Q: The target is acyl carrier protein phosphodiesterase from Flavobacteriia: MNYLAHLFLSGNNDLLKIGNFMADGIRGNDYLNFPEEVKNGIILHRHIDTFTDAHPMYRKSKHRLHEKYGHYAGVIMDILYDHFLAKNWSHYCDEKLEDYAANFYKSLEDNYNILTEKTQHLLPYMTQRNWLVNYATIAGIEMILFQMDYRTKHRANMQEAVVELQEFYVEFEEEFTLFFEELSAFCLEQIKNKTRK

The starting design is a 78-residue minibinder: NDDPNTPEGKLARLKRALLKVYDESDDDATFEAEAKKEADKFFDSLSEKEFFQTFTPAGKIYFSVRDAFRAKMAAAAQ

A: All structures and binding effects here are computed, not measured.

Q: Does the Y62F mutant hold on to the target more tightly?

A: Seemingly not; its predicted grip stays similar. Either ring at this helix 3 position rests against target F146, so the hydroxyl appears dispensable. The starting design remains the current lead.

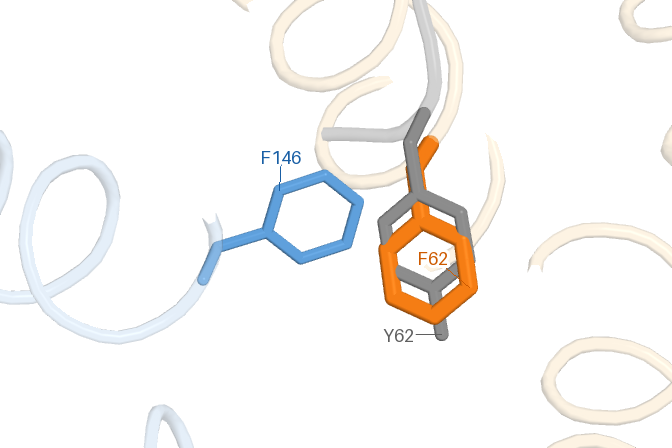
Y62F, with the old side chain in gray, the new one in orange and target F146 in blue. Throughout, dashed lines are the polar contacts of just the one model drawn; the text goes by what most predictions agree on, which may be fewer bonds.

Q: Weaker or stronger: the binder with F52M+R66Y?

A: Much weaker, the prediction says. In the current lead's helix 3, F52 touches target L122 and R66 forms a salt bridge with target E142. The mutant cannot be placed reliably; losing the ring, the charge pair or both could be responsible.

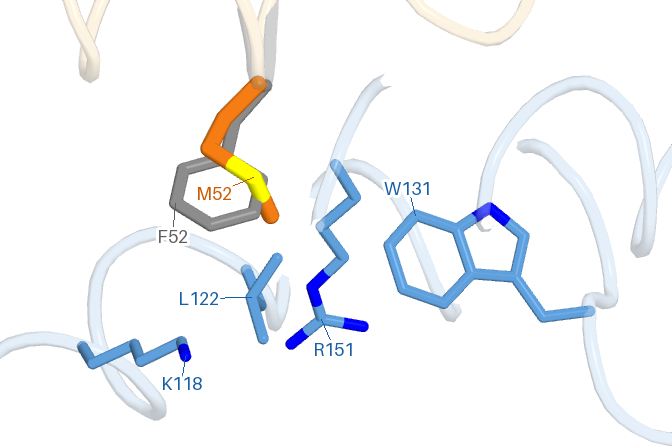
F52M laid onto the earlier design's pose, near target K118, L122, W131 and R151.

Q: What does E32K do to the binder's affinity?

A: Raises it, as modelled. The glutamate in helix 2 has no steady partner, whereas lysine just reaches target E160, so replacing a like charge with an opposite one plausibly helps. Binder K36 also shifts its hydrogen bond from target Y150 to the backbone of target R155, which loses its salt bridge to binder D40. This mutant becomes the current lead.

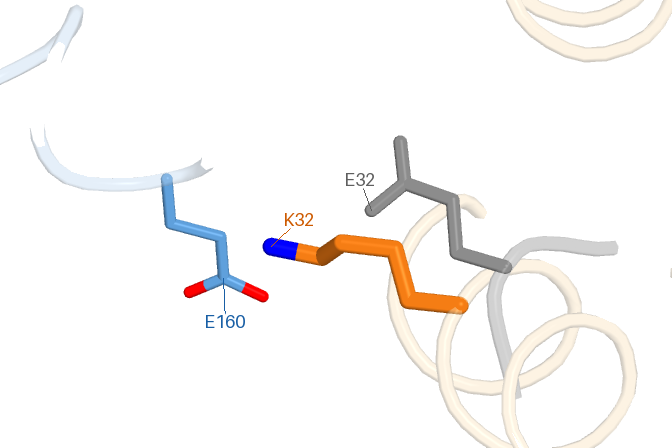
E32K beside target E160.

Q: Should F51H be considered a downgrade from the current lead?

A: Yes, a large predicted downgrade. F51 in helix 3 lies against target Y150 and R151, while histidine keeps no stable contact. Its smaller, more polar ring seems a poor match for that surface.

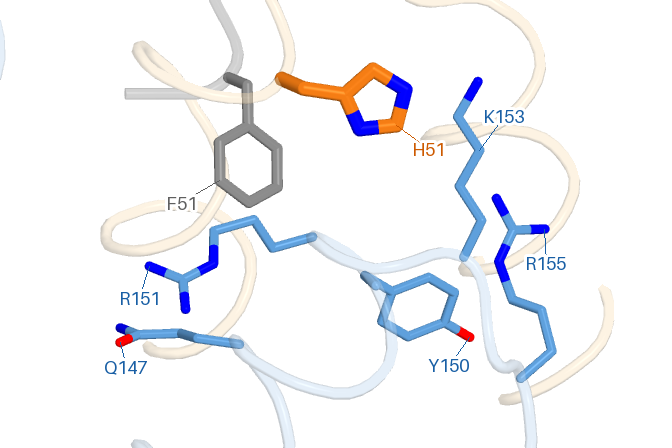
F51H with target Q147, Y150 and R151.

Q: In your opinion, does T56Y+F63T push affinity up or down?

A: Far down, by the prediction. In helix 3, T56 hydrogen-bonds to target R129, and F63 nestles among target E142, M143, F146 and Q159. No dependable bound arrangement emerges for the mutant, and this pair alone cannot show which mutation matters more.

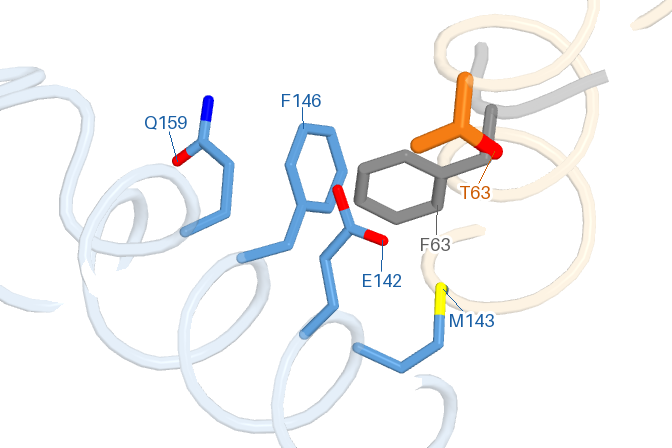
F63T with target E142, M143, F146 and Q159.

Q: I need a binder at least as good as the current lead. Does K36F+D40S clear that bar?

A: No, it is predicted to fall far short. In helix 2, K36 gives up its hydrogen bond to the target's R155 backbone, and D40 its bond to target Y150. Instead, F36 lies against target Y150, R155, N157 and Q159, and S40 bonds to target R155. Even with new salt bridges from binder R66 and R70 to target E160, the exchange apparently fails to replace the original polar pair.

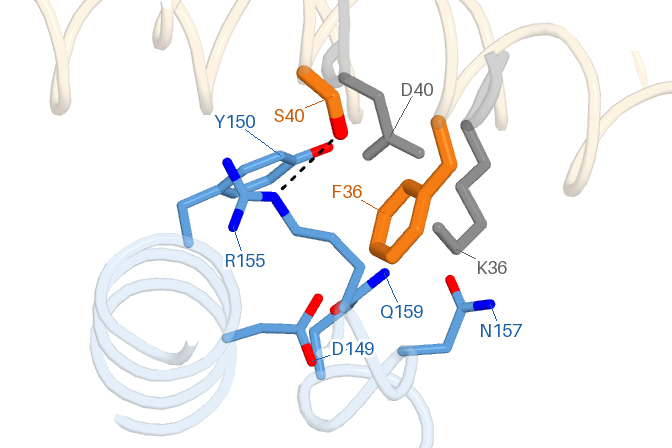
K36F+D40S with target Y150, R155, N157 and Q159.

Q: Does F63S give a tighter hold on the target?

A: Seemingly not; the computed grip loosens sharply, and the binding position becomes uncertain. This isolates binder position 63: a small, polar serine probably cannot cover the hydrophobic patch around target M143 and F146.

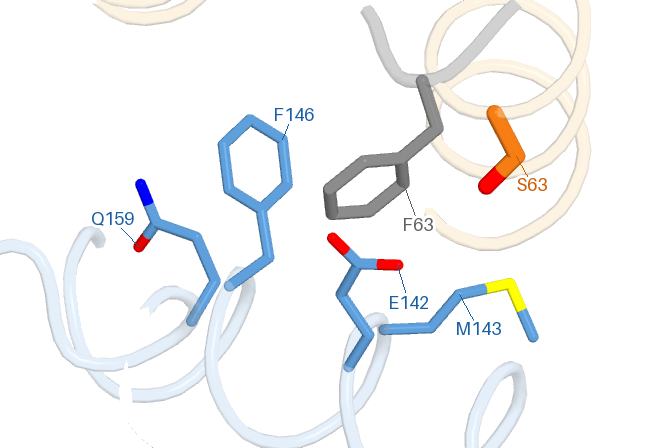
F63S with target E142, M143, F146 and Q159.

Q: Weaker or stronger with F63Y?

A: Much weaker in the prediction, again without a reliable placement. Tyrosine keeps the ring and adds only a hydroxyl, suggesting that the site around binder F63 has little room for extra length or polarity.

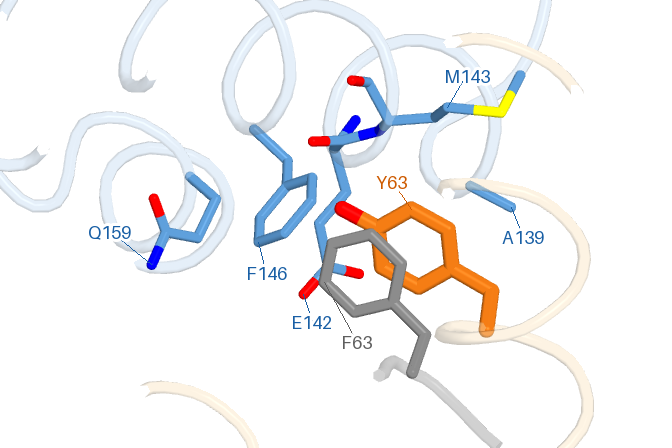
F63Y with target A139, E142, M143, F146 and Q159.

Q: What does K32Y+F43L do to affinity?

A: Lowers it greatly, as computed. Helix 2 loses both the positive charge near target E160 and the ring that rests on target F146 and Y150. Either loss could matter, and the mutant's own contacts are too uncertain to interpret.

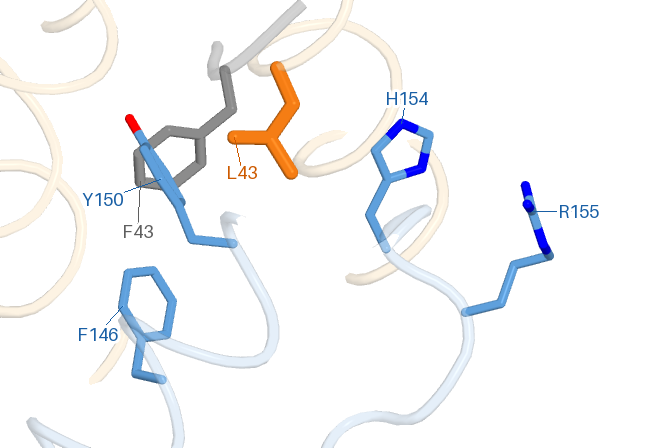
F43L with target F146, Y150, H154 and R155.

Q: Would F51E count as a downgrade?

A: Yes, a severe one is predicted. Like histidine, glutamate at binder position 51 loses the packing against target Y150 and R151, and it forms no steady salt bridge with that arginine. The site appears to need a broad nonpolar face more than a complementary charge.

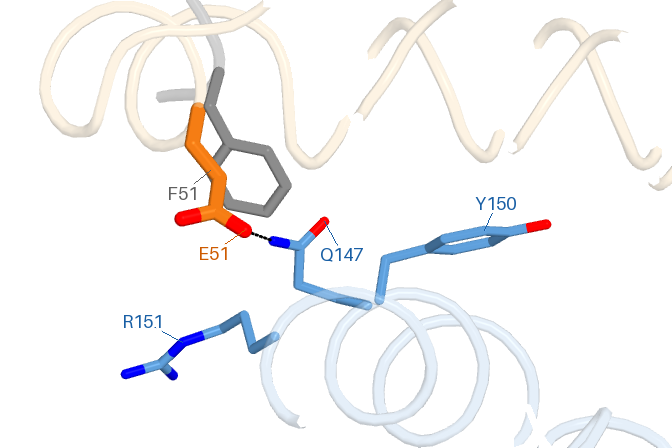
F51E with target Q147, Y150 and R151.

Q: Which way do you expect A39Y to push affinity?

A: Down, and the expected drop is large. A39 in helix 2 touches target Y150. Tyrosine keeps that contact, reaches target F146 and hydrogen-bonds to target Q159, while binder F55 leaves target R129. These contacts do not explain the drop, though crowding is possible.

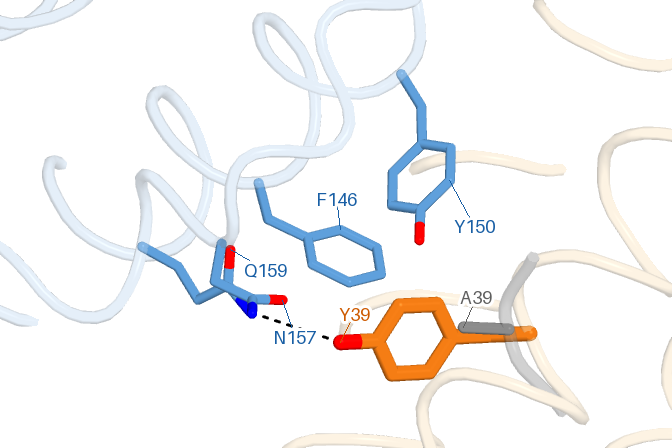
A39Y with target F146, Y150, N157 and Q159.

Q: Does K32H+F43W at least match the current lead?

A: No, its predicted binding falls well short, with no trustworthy bound structure. Tryptophan may be too bulky for the space binder F43 fills beside target F146 and Y150, and a mostly neutral histidine may attract target E160 less than lysine does. The effects cannot be separated.

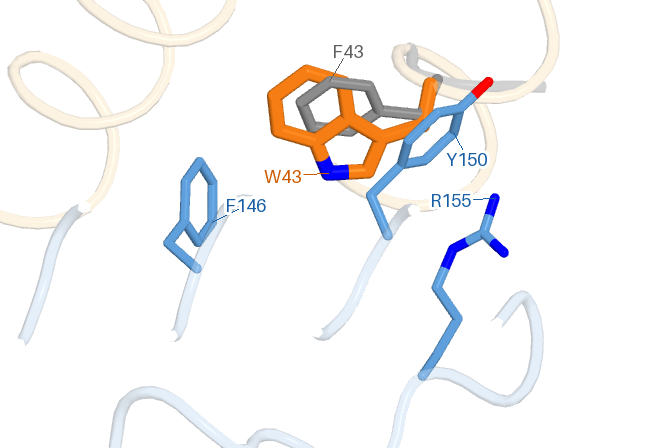
F43W with target F146, Y150 and R155.

Q: Does the F43V+P57W mutant hold on more tightly?

A: Seemingly not; its modelled grip is far looser, and where it sits is unclear. Valine removes the ring facing target F146 and Y150, while tryptophan adds bulk in helix 3 where P57 only grazes target R129. Either could spoil the fit.

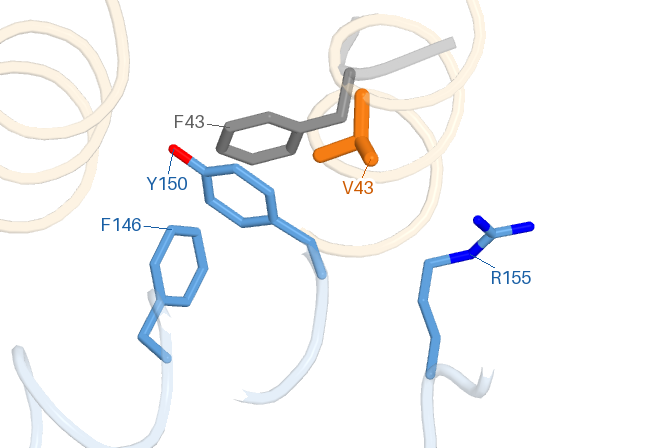
F43V with target F146, Y150 and R155.

Q: Is the binder weaker or stronger with Y62Q?

A: Far weaker, according to the prediction, which finds no convincing placement. Since phenylalanine is tolerated here in the starting design, the aromatic ring against target F146 is probably what binder position 62 contributes.

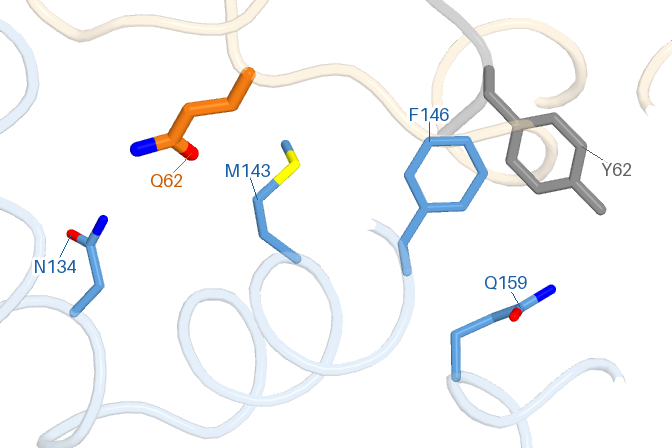
Y62Q laid onto the earlier design's pose, near target N134, M143, F146 and Q159.

Q: How does G59F affect affinity?

A: It lowers predicted affinity steeply. G59 in helix 3 only brushes target M143 and F146, and phenylalanine presses against both. However, binder K36 and F52 lose their hydrogen bonds with target R155 and R129, respectively, and binder A39 parts from target Y150. The added ring may act as a wedge, gaining local contact while displacing the surrounding interface.

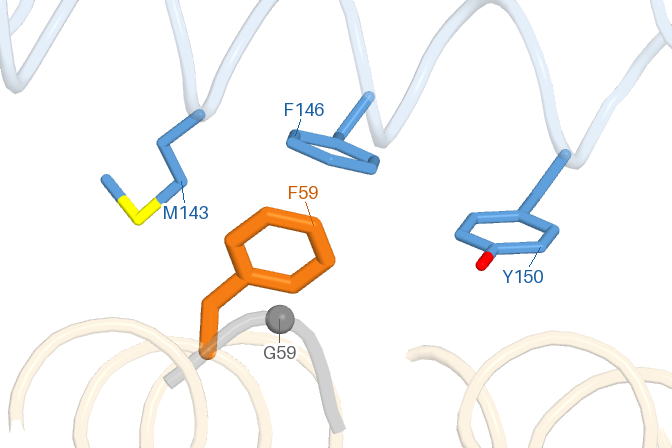
G59F with target M143, F146 and Y150.

Q: Should I regard K36R+T56Y as a downgrade?

A: Yes, a predicted downgrade, though less drastic than the previous one. Binder R36 hydrogen-bonds to the backbone of target H154 and R155, but brings its positive charge close to that of R155. Binder Y56 lies against target R129 and M143 without threonine's hydrogen bond. Binder D40, F52 and Q53 lose hydrogen bonds too, so repulsion and lost polar contacts may outweigh the added packing.

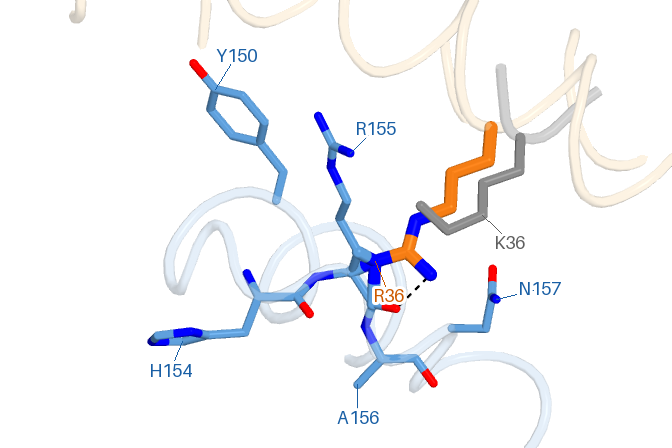
K36R with target H154, R155 and N157.

Q: What is your view on Q53M+F55S: affinity up or down?

A: Up, by a large predicted margin. In helix 3, M53 keeps glutamine's contact with target Y125 and its backbone hydrogen bond to target R129. S55 gives up the ring's contacts with target R129 and W131, but stays against target Q147 and now hydrogen-bonds to it. Binder E48 and F52 also reach target K118, and F52 meets target H121. A smaller, polar residue at 55 may let the helix settle better, although neither mutation is tested alone. This mutant becomes the current lead.

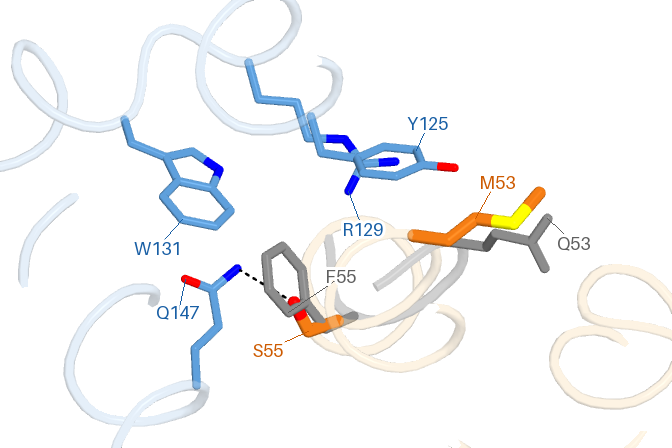
Q53M+F55S with target Y125, R129, W131 and Q147.

Q: Which design ranks best overall?

A: The one carrying E32K+Q53M+F55S, predicted to bind far better than the start: NDDPNTPEGKLARLKRALLKVYDESDDDATFKAEAKKEADKFFDSLSEKEFFMTSTPAGKIYFSVRDAFRAKMAAAAQ

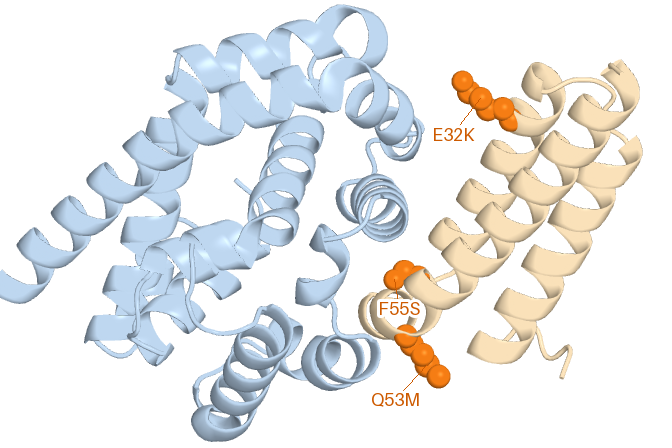
The final complex, with the target in pale blue, the binder in pale orange and side chains that differ from the start as orange spheres.

Q: What does this target want from a binder?

A: The predictions favor an aromatic core over target M143, F146 and Y150, supplied by binder F43, F51, Y62 and F63. Single mutations support phenylalanine at 51 and 63, and either tyrosine or phenylalanine at 62. The case for F43, and for binder F52 against target L122 and its neighbors, rests on contacts and double mutants.

Around that core, they favor matched polar groups: binder K32 and R66 opposite target E160 and E142, and hydrogen bonds from binder K36, D40 and T56. They also favor binder M53 together with a small, polar S55 facing target Q147.

They argue against bulky rings at binder positions 39 and 59, polar replacements for the core rings, and even one added hydroxyl at 63. Extra contacts alone do not ensure stronger predicted binding, especially when existing hydrogen bonds are lost in exchange.